# Refining a minibinder against a Sphingomonas DUF4287 protein

The target is a DUF4287 domain-containing protein from Sphingomonas, possibly a single domain of it. Its site spans a helical patch and a β-sheet face bearing basic and aromatic side chains.

Target sequence: MAQAQYSDEAIAAATGRTWPEWRQLLDGIDAAKLSHKDIAAKLHSEHGVPGWWSQMLTVEYERAIGRRVIGQTCTGDFSAAATRTLPGDKDAAIAAWRAAVAGMDTFDGVPFAGPPRESSTEKWRYWRVDLADGTKVTAMGSDKAPGKAGLAVNHDKLADADAVARWKGYWGPFLKGVGG

Starting binder, with 94 residues and four helices: SESLYALLEENLGDELDNLLHDLLHAVKEGDVEDALKAVDKFFNHMISFAADRPEFPKELKILKEKKEDLKQAIKNGHANPESVRNFIEYLKMQ

Predicted complex (target, then binder):
Amino acid sequence: MAQAQYSDEAIAAATGRTWPEWRQLLDGIDAAKLSHKDIAAKLHSEHGVPGWWSQMLTVEYERAIGRRVIGQTCTGDFSAAATRTLPGDKDAAIAAWRAAVAGMDTFDGVPFAGPPRESSTEKWRYWRVDLADGTKVTAMGSDKAPGKAGLAVNHDKLADADAVARWKGYWGPFLKGVGG
Amino acid sequence: SESLYALLEENLGDELDNLLHDLLHAVKEGDVEDALKAVDKFFNHMISFAADRPEFPKELKILKEKKEDLKQAIKNGHANPESVRNFIEYLKMQ
């Protein structure tokens, strides 16, 4: 059984009922037949649960009835991530990534769906590509300390936990080769 | 015929992804001030986009309400990266 994200005391203070009381209420209205949106709306509109808490209780209910697993998004997708520390700053980290992927048109045999795209914010340098299987790869450079940068890869929209294991196994070694 | 969120993805997808990533990072670090600024940046992009288009008045109202819900959760110490990600994902499904 998955552990509840919040204590009964925290839930009761914020919503007026403990988690077991909410679970009993939701079971009694057969909420398992309702969408996430409809459950959250009933909690909010009919029971006065604040908007943020109506979402959190709905997630907790979905976990309890087996409709949601750890690591799964609300659309059913999964993600894999890998990170590495590199010398330099965030510009150097994303440049090292760009050099490592230069000329590539597949990752682990999965073709790119279009050309890579780069963007930046004050804190981050991004490189993105969509893959032909509908998944998405994002590389991110950041400053960690003077002379040290982080390079992270997120691979999103994965179909299942087996895909997560596959892509973690690919990206870990891949990142060890970045920067020479 | 297209939903607000389909248009946002088409026109601002990478920018919104960057802003969401920055928000999640600020929440992970426990930096309330930065997290609140990141909420503003993320939601105000969507709100401005929706406000320029008369066909999305319900969505605009929902965006303003959900922005405030998230800010209160952050101020009250109830937000973490997983809960914030879930909150934003379900917003996009409306």

All structures and binding outcomes here are computed predictions, and none comes from an experiment. Each trial makes substitutions in the running best binder.

## Trial 1

His25Gln, Asp34Glu and Met93Phe replace residues touching target Trp124, Lys123 and Cys74, respectively. The set is predicted to be tolerated, without gain, and is not kept. Gln25 preserves the packing, while Glu34 loses the salt bridge and Phe93 only grazes the target, suggesting some latitude here.

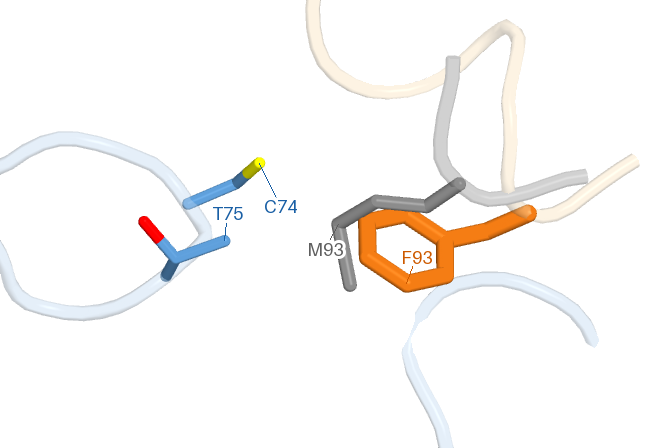
Met93Phe near target Cys74 and Thr75, with the old side chain gray, the new orange and target residues blue. The close-ups each come from a single predicted structure, whose polar contacts are dashed; only those that persist from model to model count as bonds in the text.

## Trial 2

Leu36Ile alters a residue without lasting target contact, and Glu89Asp shortens one resting against target Cys74. The modelled interface is essentially unchanged, so the starting design stays. Ile36 remains uninvolved and Asp89 keeps the contact, as befits conservative substitutions.

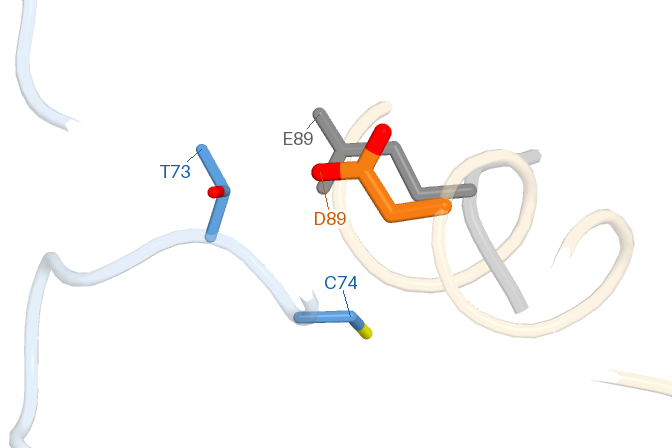
Glu89Asp beside target Thr73 and Cys74.

## Trial 3

His21Ala removes a ring from target Trp124, Tyr126 and Met140. Phe87Met removes another from target Trp52 and Gln55, and Tyr90Met one from target His36, Val59 and Glu62. The combination is predicted to destabilize the complex severely, and no reliable pose emerges. Losing rings on both patches at once is a plausible cause.

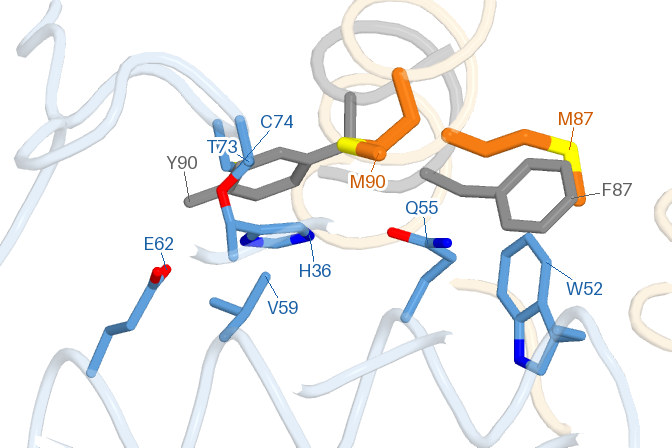
Tyr90Met and Phe87Met near target His36, Trp52, Gln55 and Val59.

## Trial 4

In helix 1, Asp17Trp replaces a salt-bridge partner of target Lys136, and Asn18Leu a hydrogen-bond partner of target Ser119 and Arg128. The pair is expected to hurt. Both newcomers lie against target Tyr126, which loses its hydrogen bond to binder His21. Hydrophobic packing seems a poor exchange for these polar bonds.

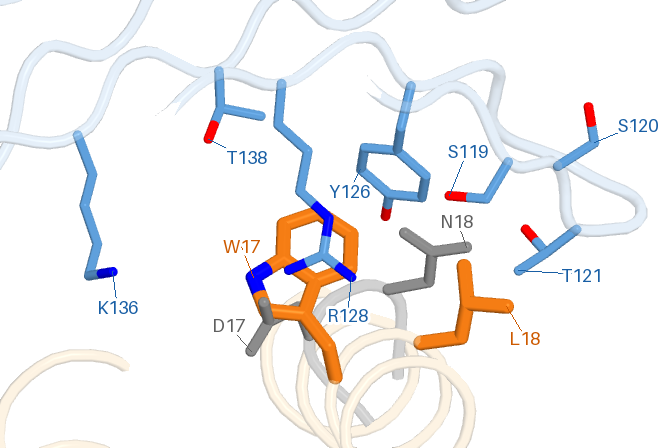
Asn18Leu and Asp17Trp near target Ser119, Tyr126, Arg128 and Lys136.

## Trial 5

Asn18Asp puts a charge beside target Arg128, and His21Tyr enlarges the ring on target Trp124, Tyr126 and Met140. The modelled interface improves, giving a new running best.

Asp18 keeps the hydrogen bond to target Ser119 and forms a salt bridge with Arg128. Tyr21 hydrogen-bonds to target Asn154 and Asp156, while binder Asp22 gains bonds to target Thr121 and Tyr126. Charge pairing and tyrosine's longer reach may both contribute.

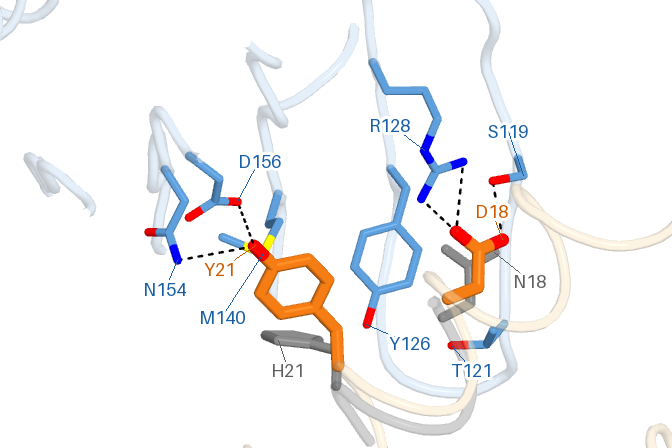
His21Tyr and Asn18Asp near target Ser119, Arg128, Asn154 and Asp156.

## Trial 6

In helix 4, Glu89Asp and Met93Tyr change neighbors of target Cys74, while Tyr90Thr removes a ring bonded to target His36, Glu62 and Arg68. The set is expected neither to help nor to hurt, and is left behind. Thr90 and Tyr93 both meet target His36 and hydrogen-bond to target Gln55 and Gln72, respectively, perhaps offsetting the loss.

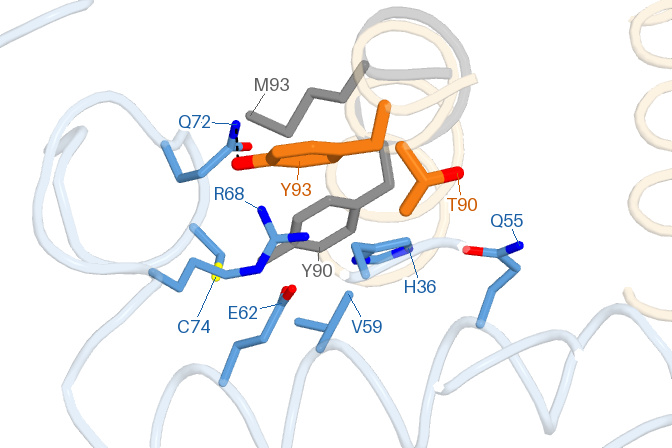
Tyr90Thr and Met93Tyr near target His36, Gln55, Arg68 and Gln72.

## Trial 7

Tyr21Val removes the ring bonded to target Asn154 and Asp156. Lys66Arg changes a residue skimming target Gly51 and Gln55, while Ala79Val and Phe87Ala change residues against target Trp52. Together they are predicted to be highly damaging. With no dependable pose, the loss of both aromatic side chains is only a suspected cause.

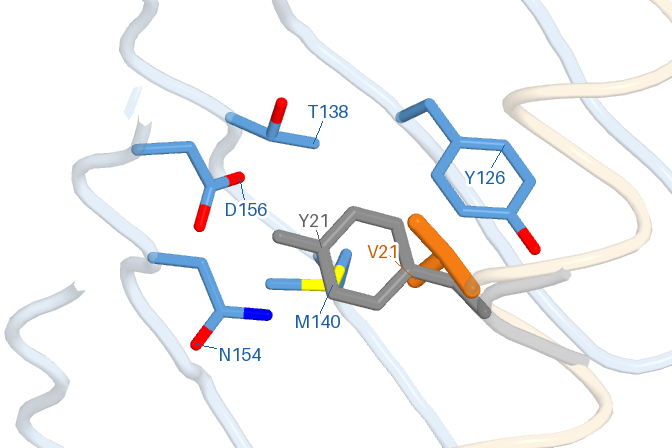
Tyr21Val near target Tyr126, Met140, Asn154 and Asp156.

## Trial 8

Leu12Asn, at a position without steady target contact, joins Glu89Asp and Tyr90Thr, where the old residues touch target Cys74 and the tyrosine also bonds to target His36, Glu62 and Arg68. This set is predicted to stabilize the complex and is carried forward.

Thr90 rests on target Gln55, and binder Lys92 and Met93 settle against target Thr75 and His36, respectively. Asn12 makes no lasting contact, and the contacts do not clearly explain the difference from trial 6.

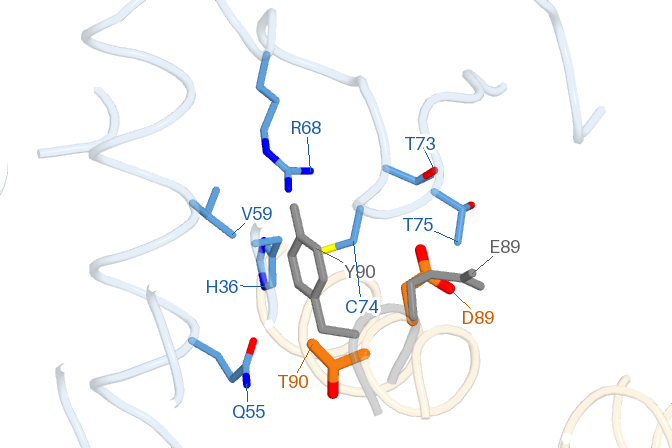
Tyr90Thr and Glu89Asp near target His36, Gln55, Cys74 and Thr75.

## Trial 9

Asp14Glu lengthens an acid paired with target Arg117 and Arg128. Glu29His and Asn80Met replace residues that brush target Trp124 and Gln5, respectively. The modelled interface deteriorates sharply, leaving no trustworthy pose. The arginines may require aspartate's shorter reach, but the other substitutions could also be responsible.

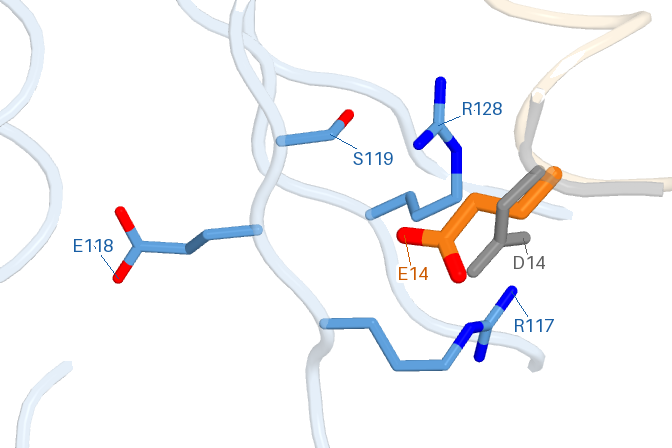
Asp14Glu, overlaid on the earlier design's pose, near target Arg117 and Arg128.

## Trial 10

Lys61Gln alters a residue with no persistent contact, and Lys66Arg one grazing target Gln55. Asn86Thr and Met93Tyr replace residues against target Cys74, the methionine also touching target His36. The combination is predicted to be advantageous and becomes the running best.

Arg66 now packs against target Gln55, Thr86 against target Met56 and Val59, and Tyr93 against target His36 and Arg68. Threonine's methyl group may suit its nonpolar neighbors, although no substitution can take sole credit.

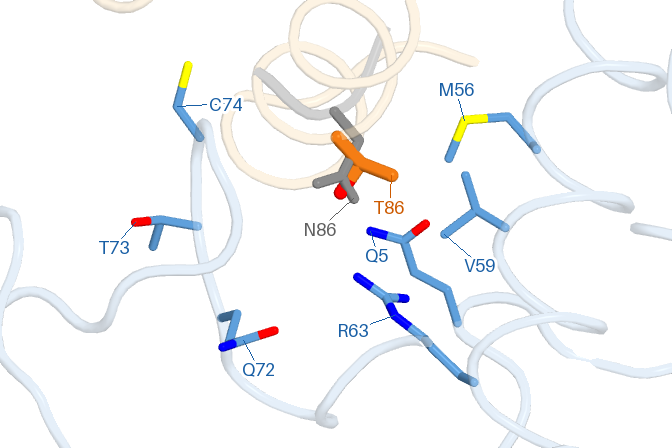
Asn86Thr near target Met56, Val59 and Cys74.

## Trial 11

Glu9Val and Glu82Gln remove acids lightly touching target Lys157 and Gln5, respectively. Asp22Trp replaces a hydrogen-bond partner of target Thr121 and Tyr126, and Tyr93Trp enlarges the ring on target His36 and Arg68. These changes are expected to hurt badly. Trp93 retains its packing, whereas Trp22 lies on target Thr121 and Trp124 without the old bonds, a likely part of the cost.

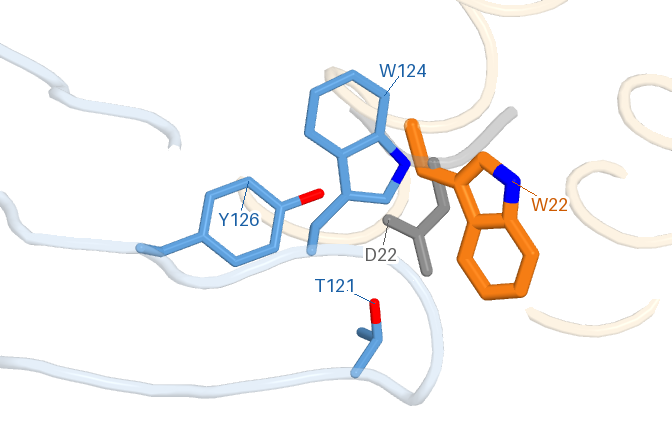
Asp22Trp near target Thr121, Trp124 and Tyr126.

## Trial 12

Asp14Leu and Asp17Ser remove acids that together engage target Arg117, Arg128 and Lys136. Arg66Lys alters packing against target Gln55, and Gln94Arg replaces a residue bonded to target His36 and Gln55. The set is predicted to destabilize the complex greatly. Those salt bridges vanish and Arg94 approaches target Lys37, so lost attraction and added repulsion probably combine.

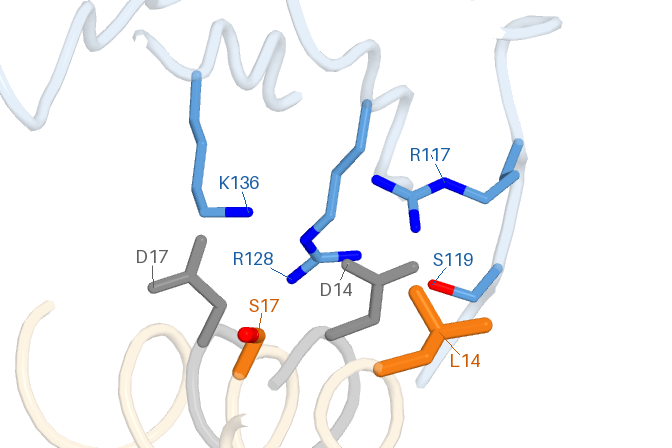
Asp14Leu and Asp17Ser near target Arg117, Arg128 and Lys136.

## Trial 13

Phe87Met replaces the ring on target Trp52 and Gln55. It comes with Leu20Thr, at a position lacking steady contact, and Lys92Glu, at one brushing target Thr75. The modelled interface deteriorates. Met87 keeps its neighbors and adds target Met56, but binder Thr90 and Gln94 lose hydrogen bonds to target Gln55. A flexible chain may support this region less well than phenylalanine, or Thr20 may weaken the binder's fold.

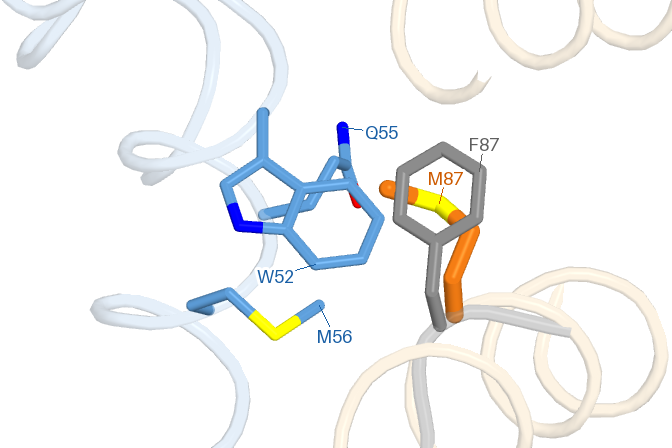
Phe87Met near target Trp52, Gln55 and Met56.

## Trial 14

Asp18Phe replaces the acid bonded to target Ser119 and Arg128. Ala73Lys, Ser83Lys and Val84Ile enlarge residues around target Trp52, with the serine also bonded to target Tyr6. The result is predicted to be very damaging, and the binder cannot be placed reliably. Lost polar bonds and crowding around the tryptophan are both possible reasons.

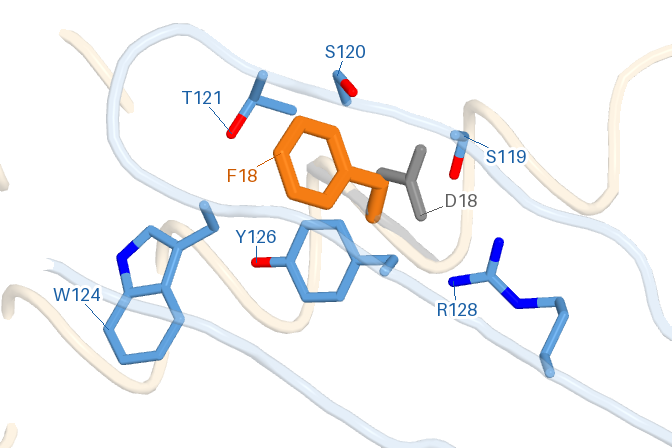
Asp18Phe, overlaid on the earlier design's pose, near target Ser119, Tyr126 and Arg128.

## Trial 15

Asp14Trp replaces the partner of target Arg117 and Arg128, and Asp22Tyr that of target Thr121 and Tyr126. His25Tyr enlarges a ring on target Trp124 and Met140, and Phe87Trp one on target Trp52 and Gln55. This combination is expected to hurt severely. Every new ring touches the target, but the packing apparently cannot replace the aspartates' polar bonds.

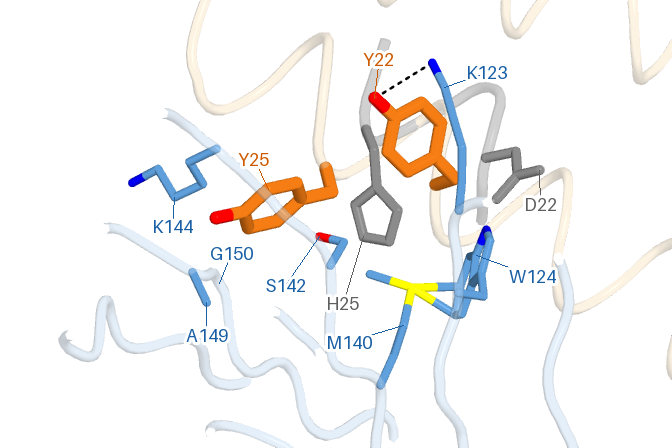
Asp22Tyr and His25Tyr near target Lys123, Trp124 and Met140.

## Trial 16

Asp14Pro removes the acid facing target Arg117 and Arg128, Tyr21His shortens the ring bonded to target Asn154 and Asp156, and Asp69Ser changes a neighbor of target Gly51. The modelled interface deteriorates greatly. Ser69 keeps its contact, but Pro14 disengages, His21 lacks the tyrosine's hydrogen bonds, and binder Asp17 loses its salt bridges. These losses probably matter, and proline may also distort helix 1.

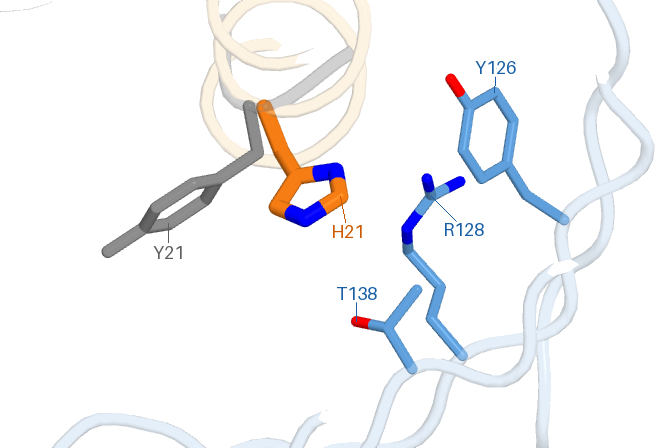
Tyr21His near target Tyr126, Arg128 and Thr138, with the old binder overlaid on the new pose.

## The final design and what the target favors

The best design comes from trial 10 and is predicted to bind far better than the start. It carries Leu12Asn, Asn18Asp, His21Tyr, Lys61Gln, Lys66Arg, Asn86Thr, Glu89Asp, Tyr90Thr and Met93Tyr.

Final sequence: SESLYALLEENNGDELDDLLYDLLHAVKEGDVEDALKAVDKFFNHMISFAADRPEFPKELQILKERKEDLKQAIKNGHANPESVRTFIDTLKYQ

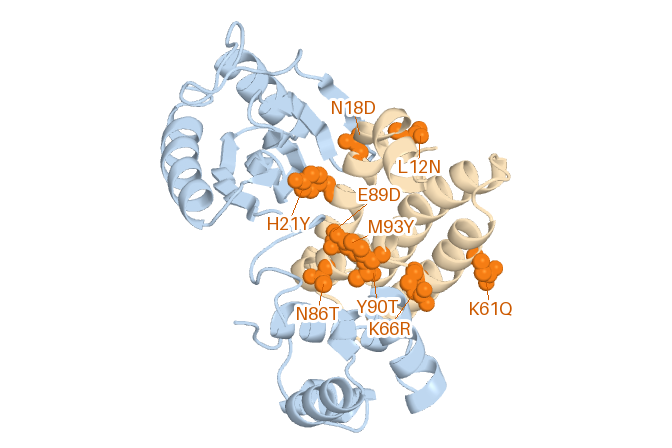
The final complex, with the target pale blue, the binder pale orange and side chains that differ from the start as orange spheres.

Because substitutions come in groups, individual roles remain inferences. Against the sheet, the predictions favor an acidic helix 1. Binder aspartates 14, 17 and 18 complement target Arg117, Arg128 and Lys136, and Asp22 bonds to target Thr121 and Tyr126. Binder Tyr21 combines ring packing with hydrogen bonds to target Asn154 and Asp156.

Against the helical patch, they favor binder Phe87, Leu70 and the small Ala73 and Ser83 around target Trp52. Binder Arg66, Thr86, Thr90 and Tyr93 extend this surface, although positions 89, 90 and 93 accept alternatives.

The predictions argue against trading helix 1's aspartates for hydrophobic residues or proline, stripping the rings from binder positions 21 and 87, crowding target Trp52 with lysines, or placing positive charge beside target Lys37.